# Side-chain swaps in a minibinder for a SWIM-type domain protein

The target is a SWIM-type domain-containing protein from Actinomycetes, possibly a single domain of it.

Target sequence: MNGPGVRWTTDQVLALAPDAASQKAGGRLATAGPWSGTGSGDGAVWGLCKGSGSKPYQTVVDTTGPAYKCSCPSRKFPCKHALGLLLLWAGDAEAMADETVPDWAGQWLEPRRERAEAQLAS

The binder is a 64-residue minibinder with this starting sequence: QNEYEYSPEVMAAEDKAKRDAIRIAKTAKSKSETIRRLKRLAKKNDGPLARYYRAHVVLVESQQ

This is the structural model for those sequences.
Amino acid sequence: MNGPGVRWTTDQVLALAPDAASQKAGGRLATAGPWSGTGSGDGAVWGLCKGSGSKPYQTVVDTTGPAYKCSCPSRKFPCKHALGLLLLWAGDAEAMADETVPDWAGQWLEPRRERAEAQLAS
Amino acid sequence: QNEYEYSPEVMAAEDKAKRDAIRIAKTAKSKSETIRRLKRLAKKNDGPLARYYRAHVVLVESQQ
């Protein structure tokens, strides 16, 4: 039994999808197989997702923004990788908790959080 | 740096939705009113803007 509810539920994540095809594609990625380097902390969720190329897609979601980032070529927003990562996290957030933000994710998160803080001050 | 995620439309939608969410949070009398107003914006709009409003709904719902 997982602990008390995940901060974002599977239904909430599915509601973010631009269309039903994206829901299905994200759902297919909501398993450990395509992912490596997954984690969460300080309001962010991240992972490296296998694609068709030689380099995995760097995927990060700032749940406090909220904001999404993925190095994939998809023009869909959010892309299936972001959805799949969030679904994986929603299903077992405790397994991904207490990880240190990797440098590549932090390099994206920090500037965006600084911009968001500036918006609050204005 | 990610070459894909910064289309002008997506960036503008992110900024606008965040500004609106901050303003609504400051002026609404309750969490429920905040959620209701954000949901209305999500239904009223389309594309990335609607999706960012929906993401703000999820964020507010997740806060204790």

The site on the target combines helical residues such as Q12, L16 and R112, a strand from A67 to C70, and loops carrying W8, P66 and F77. The binder faces it with its first and third helices and its N-terminal loop.

All structures and changes in binding here are predictions, not measurements. Each trial is compared with the parent, the best design up to that point, and its swaps carry forward only where stated.

## Trial 1: S to L at position 62

What does leucine do near the end of the binder's third helix?

The swap is predicted to be harmful. Leucine rests against target V6 and W8 but cannot keep serine's hydrogen bond to W8. The salt bridge from binder D15 to target R115 also disappears, so the polar losses may outweigh the new packing.

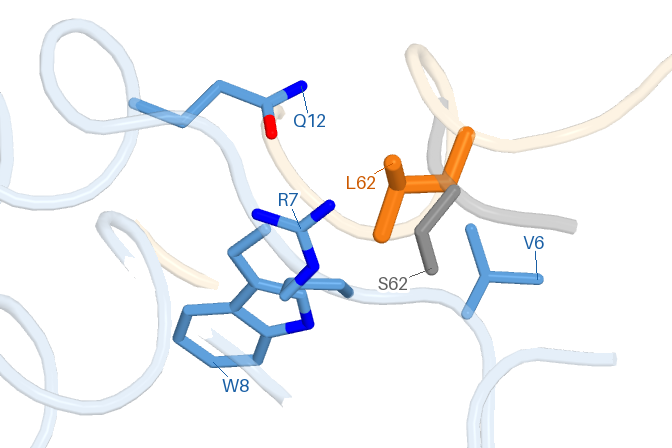
S to L at position 62, with the old side chain gray, the new one orange, and target V6, R7, W8 and Q12 blue. In every panel, a dashed line is a polar contact in that particular model; the text follows the consensus of the predictions, so the two can differ.

## Trial 2: I to F at position 22, R to L at 51, L to E at 59

How do these swaps in the first and third helices fare together?

They are predicted to be harmful. The binder shifts, and its L51 settles against target L16, Y68, F77 and P78. However, position 22 loses target L120, and position 59, now charged, trades target T64 for M1. No single swap can be blamed.

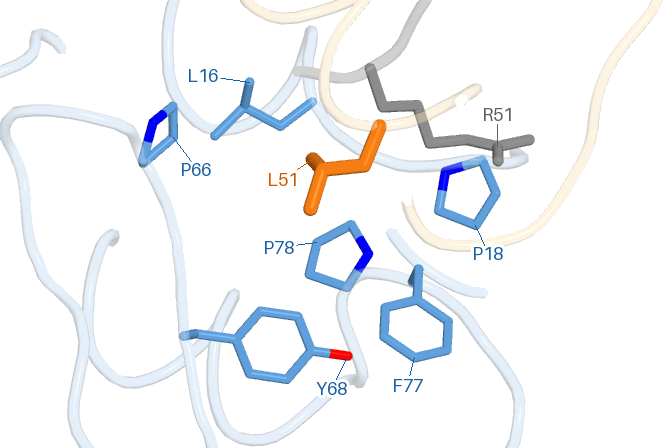
R to L at position 51, beside target L16, Y68, F77 and P78.

## Trial 3: R to Y at position 19, K to L at 26, H to T at 56

What if the first helix sheds positive charge while the third takes a threonine?

The prediction is very harmful, with no reliable placement of the binder. In the parent, R19 and K26 only graze the target, while H56 lies against target P66. Shorter, branched threonine might disturb that contact or its helix, but the cause remains open.

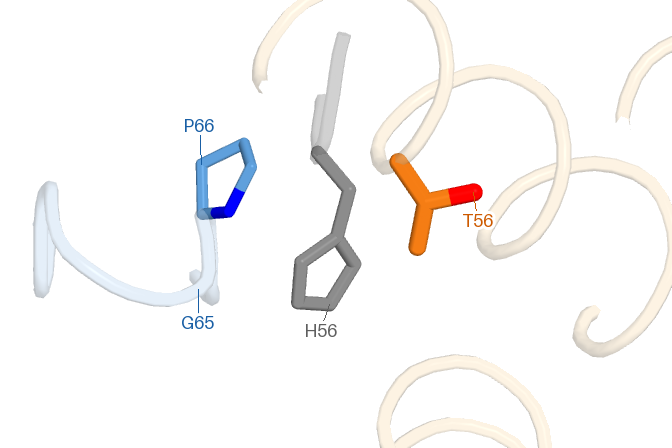
H to T at position 56, near target G65 and P66.

## Trial 4: E to L at position 14

How does leucine compare with glutamate in the first helix?

It is predicted to be very harmful. Binder E14 forms salt bridges with target R112 and R115, which uncharged leucine cannot do. No dependable complex emerges, suggesting that this charge pairing helps position the binder.

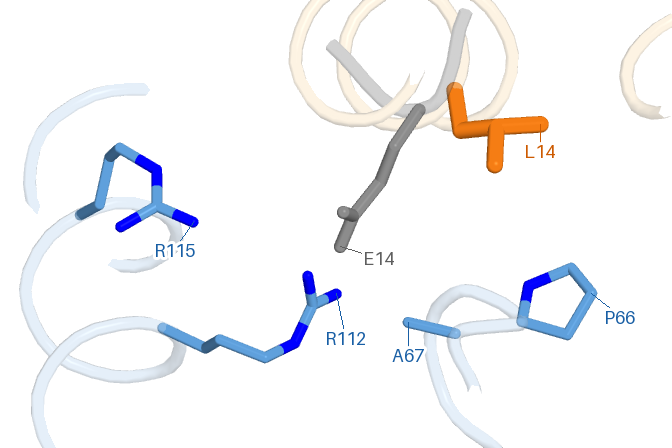
E to L at position 14, with target R112 and R115.

## Trial 5: R to H at position 19, H to L at 56

What follows when the first helix gains a histidine and the third loses one?

This pair is predicted to be very harmful. Binder position 19 still brushes target Q119, and 56 still meets target P66, although binder R54 leaves target A15 and L16. These modest changes do not explain so large a penalty.

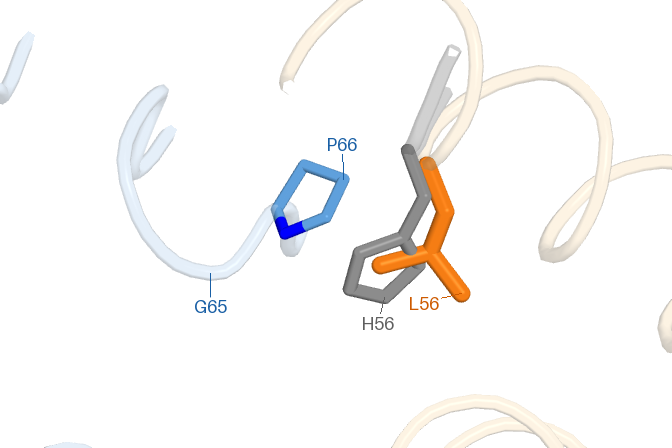
H to L at position 56, near target G65 and P66.

## Trial 6: A to Q at position 55

What does a longer, polar side chain do midway along the third helix?

Glutamine is predicted to be very harmful. Binder A55 sits against target P66, and after the swap the binder's placement becomes uncertain. Alanine's methyl group probably suits a close approach that leaves little room for glutamine.

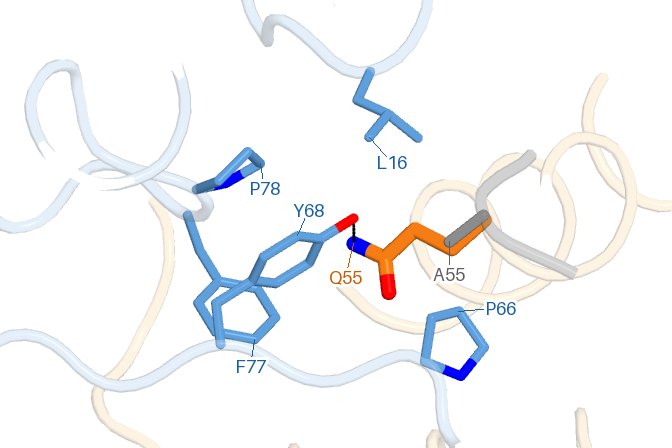
A to Q at position 55, with target L16, P66 and Y68.

## Trial 7: E to N at position 5, S to L at 62

How does the leucine of trial 1 fare alongside an asparagine in the N-terminal loop?

Together they are predicted to be helpful, and both enter the parent. Binder E5 only skims target K69 and C70, whereas N5 hydrogen-bonds to the backbone of target C72 and S74. Binder L62 again meets target V6 and W8. Since leucine alone is unfavorable, the gain points to asparagine, whose amide can donate hydrogen bonds as glutamate's carboxylate cannot.

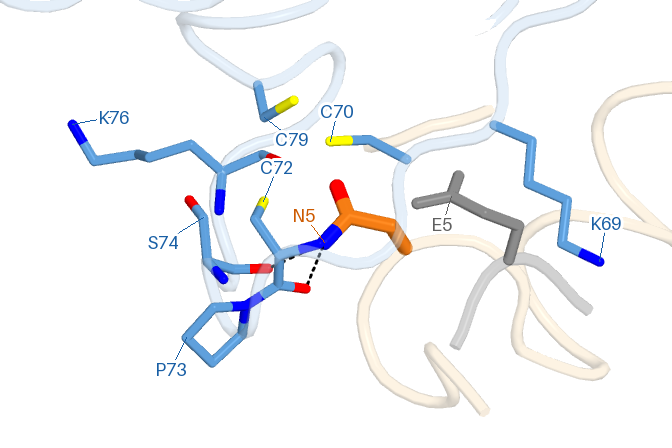
E to N at position 5, with target K69, C70, C72 and S74.

## Trial 8: E to N at position 3

What does the same swap do earlier in that loop?

It too is predicted to be helpful, and the parent adopts it. Binder E3 has no stable partner, while N3 hydrogen-bonds to the backbone of target C70, S71 and C72. A short, neutral amide seems to suit this accessible backbone.

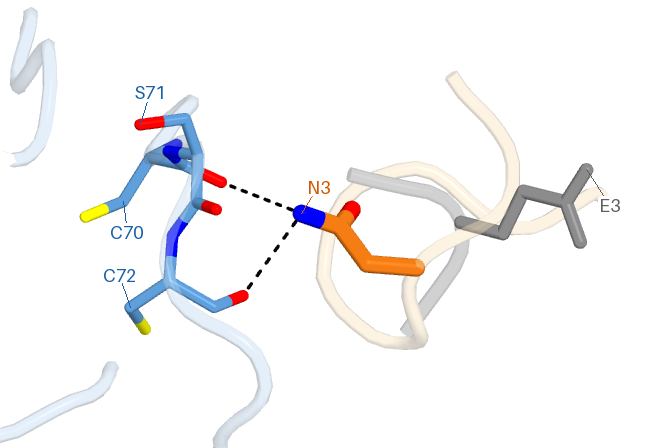
E to N at position 3, beside target C70, S71 and C72.

## Trial 9: N to Q at position 3, V to N at 58

What if the loop's amide lengthens and a third-helix valine turns polar?

The predicted effect is harmful. Binder Q3 loses asparagine's backbone bonds. Binder N58 stays against target W8 and Q12 and adds hydrogen bonding to Q12, which apparently fails to offset the loop's loss or the cost of burying a polar group.

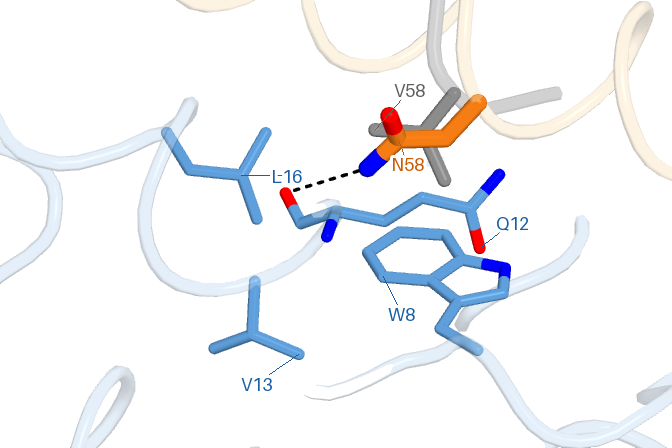
V to N at position 58, with target W8 and Q12.

## Trial 10: V to F at position 58, E to Q at 61, L to Y at 62

How does the third helix's end respond to aromatic rings and a neutral amide?

The set is predicted to be very harmful. Binder F58 reaches target L16, and binder Y62 hydrogen-bonds to target Q12. But position 61 loses its own bond to that glutamine, and binder L59 leaves target W8 and P66. The rings may crowd an already close fit.

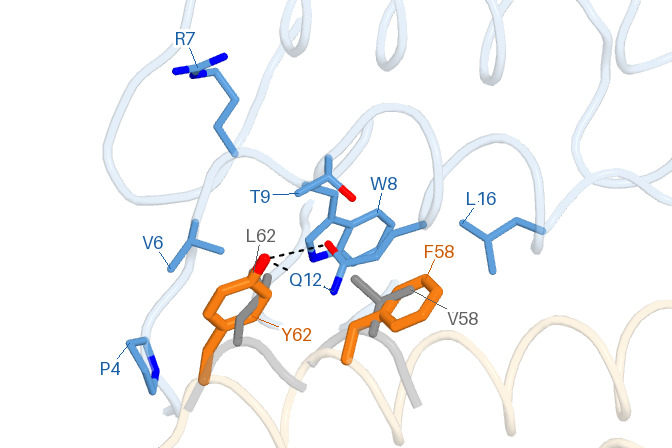
V to F at position 58 and L to Y at 62, with target V6, W8, Q12 and L16.

## Trial 11: Y to V at position 52

What happens when a third-helix ring gives way to valine?

The swap is predicted to be very harmful. Binder Y52 spans target A67, Y68 and F77, while valine reaches only F77. New contacts elsewhere do not compensate, suggesting that tyrosine's reach matters.

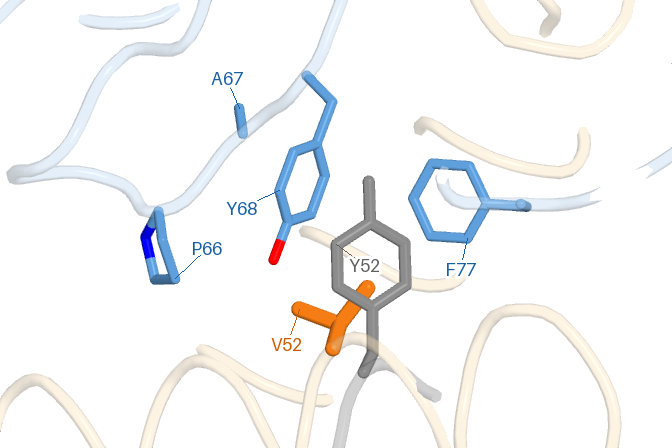
Y to V at position 52, with target A67, Y68 and F77.

## Trial 12: I to L at position 22, K to L at 31, R to F at 51

What comes of a swap in each helix?

The combination is predicted to be helpful and becomes the parent. Positions 22 and 31 have no lasting target contact before or after. Position 51 gives up target P18 and a backbone bond to target A17, keeps target F77 and P78, and adds target L16 and Y68. Binder R54 also gains a backbone bond to target L16. A ring filling this nonpolar patch is a plausible cause, though it is not tested alone.

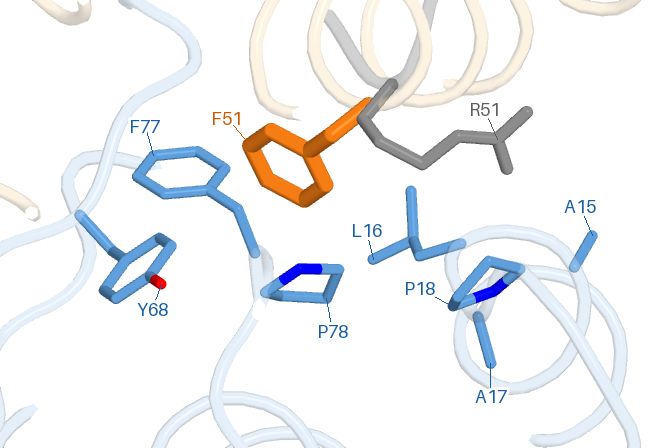
R to F at position 51, among target L16, Y68, F77 and P78.

## Trial 13: G to M at position 47, P to V at 48

What do these nonpolar residues do where the third helix begins?

They are predicted to be harmless, without improving on the parent. Binder M47 reaches target P18, K76 and F77, where glycine only grazes F77, and valine keeps proline's contact with that ring. More contact need not mean better predicted binding.

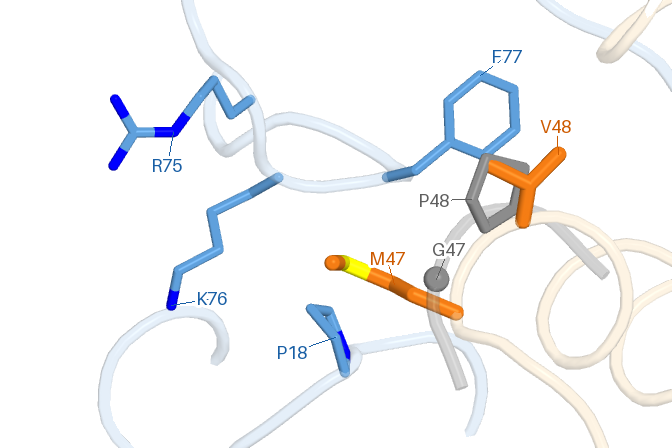
G to M at position 47 and P to V at 48, with target P18, K76 and F77.

## Trial 14: Y to F at position 6, V to A at 10, F to R at 51

What if arginine returns while loop and first-helix side chains are trimmed?

The result is predicted to be very harmful. Position 6 loses target K69 and W108, and position 10 loses target F77. Binder R51 recovers its bond to target A17 but leaves target L16 and Y68. The penalty may reflect packing lost in several places.

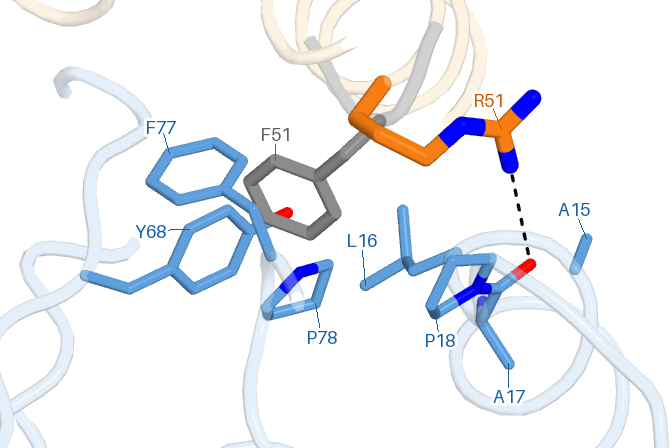
F to R at position 51, with target L16, A17, Y68 and F77.

## Trial 15: E to D at position 14, R to F at 54

How does a shorter first-helix acid combine with a new third-helix ring?

The pair is predicted to be very harmful, leaving no trustworthy bound arrangement. In the parent, E14 pairs with target R112, and R54 touches target L16 and P18. Aspartate may be too short for the salt bridge, although phenylalanine could also be responsible.

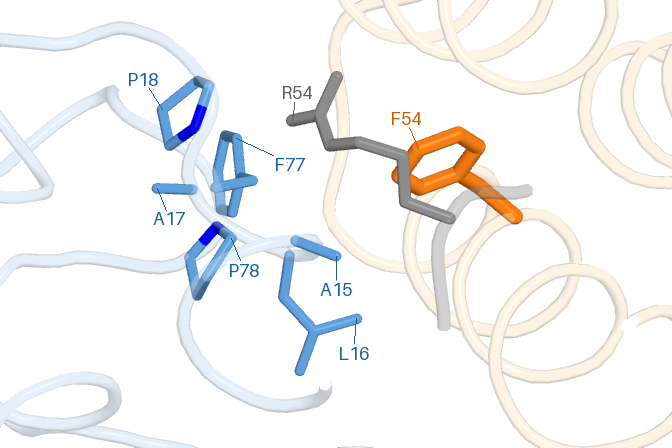
R to F at position 54, near target A15, L16 and P18.

## Trial 16: R to T at position 54

What does threonine alone do at that third-helix position?

It is predicted to be harmless, about level with the parent. Threonine lies against target A15 and L16, giving up arginine's backbone bond to target L16 and contact with target P18. Those interactions appear dispensable.

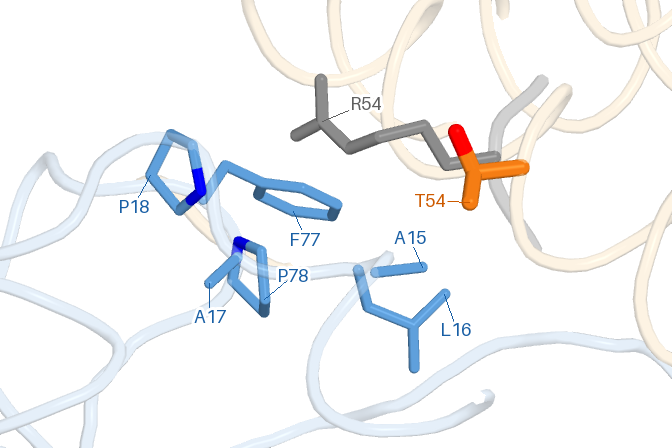
R to T at position 54, near target A15, L16 and P18.

## Trial 17: Y to F at position 6, R to Y at 54, H to W at 56

How do aromatic replacements fare in the loop and third helix?

Their predicted effect is neutral. Binder F6 keeps target K69 but loses W108, binder Y54 only brushes target A15 and L16, and binder W56 stays on target P66. Both trials that remove the ring at 56 fare badly, so a flat ring may suit that proline, though each also changes position 19.

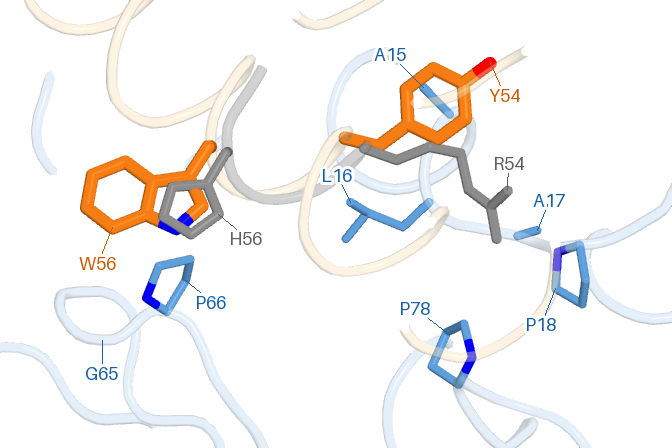
R to Y at position 54 and H to W at 56, with target A15, L16 and P66.

## Trial 18: N to L at position 3, F to L at 51

What happens with leucine in both the loop and the third helix?

The swaps are predicted to be harmless, with no clear gain. In this parent, N3 only grazes the target backbone, so there may be little to lose, and its replacement finds target K69. Binder L51 covers the same residues as phenylalanine, hinting that the penalty in trial 2 comes from the other swaps there.

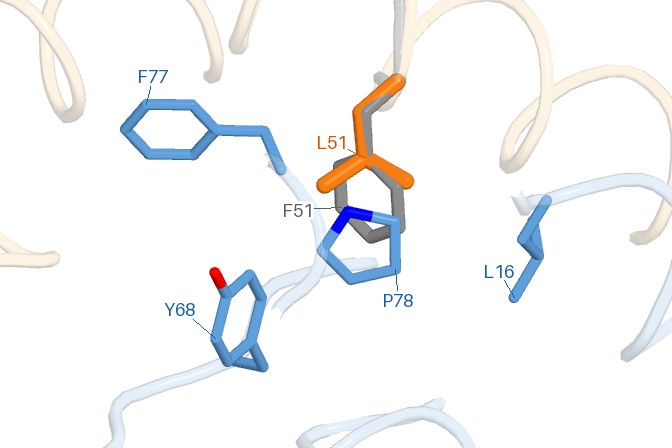
F to L at position 51, among target L16, Y68, F77 and P78.

## Trial 19: Y to Q at position 4

What does exchanging a ring for an amide do in the N-terminal loop?

This is predicted to be harmless, and the parent stands. Binder Y4 leans on target R75, while glutamine merely skims target F77. The ring's contact seems to contribute little.

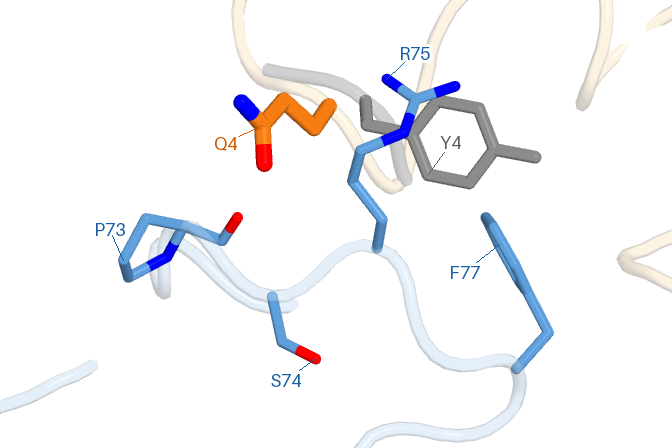
Y to Q at position 4, near target R75 and F77.

## The resulting design

The best design overall comes from trial 12 and is predicted to bind far better than the start. It carries E to N at positions 3 and 5, I to L at 22, K to L at 31, R to F at 51 and S to L at 62.

Its sequence: QNNYNYSPEVMAAEDKAKRDALRIAKTAKSLSETIRRLKRLAKKNDGPLAFYYRAHVVLVELQQ

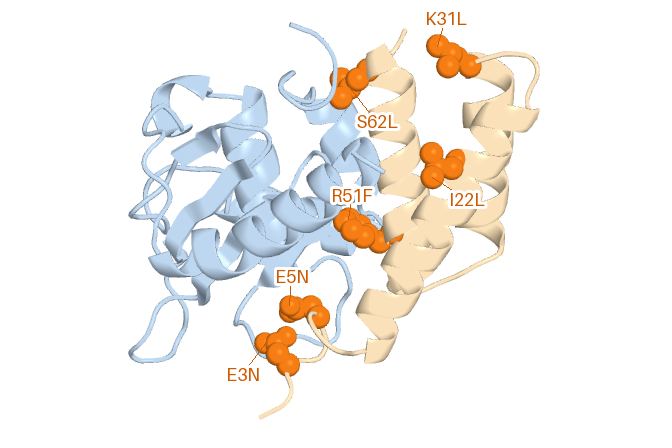
The whole final complex, with the target pale blue, the binder pale orange, and side chains that differ from the start as orange spheres.

## What this target wants from a binder

The predictions favor a closely fitted third helix: phenylalanine or leucine at 51 for target L16, Y68, F77 and P78, tyrosine at 52, and small alanine at 55, perhaps with a ring at 56, against target P66. Binder V58, E61 and L62 meet the surface around target W8 and Q12, although that leucine is unfavorable when introduced alone.

Around this packing, they favor glutamate at 14 opposite target R112, and asparagine at 5 for the backbone around target C70. Asparagine at 3 is helpful when introduced but later appears replaceable, and positions 4, 47, 48 and 54 tolerate some variety.

The predictions argue against removing the charge at 14, shrinking 52, enlarging 55, or combining bulky rings at 58 and 62 with loss of the acid at 61.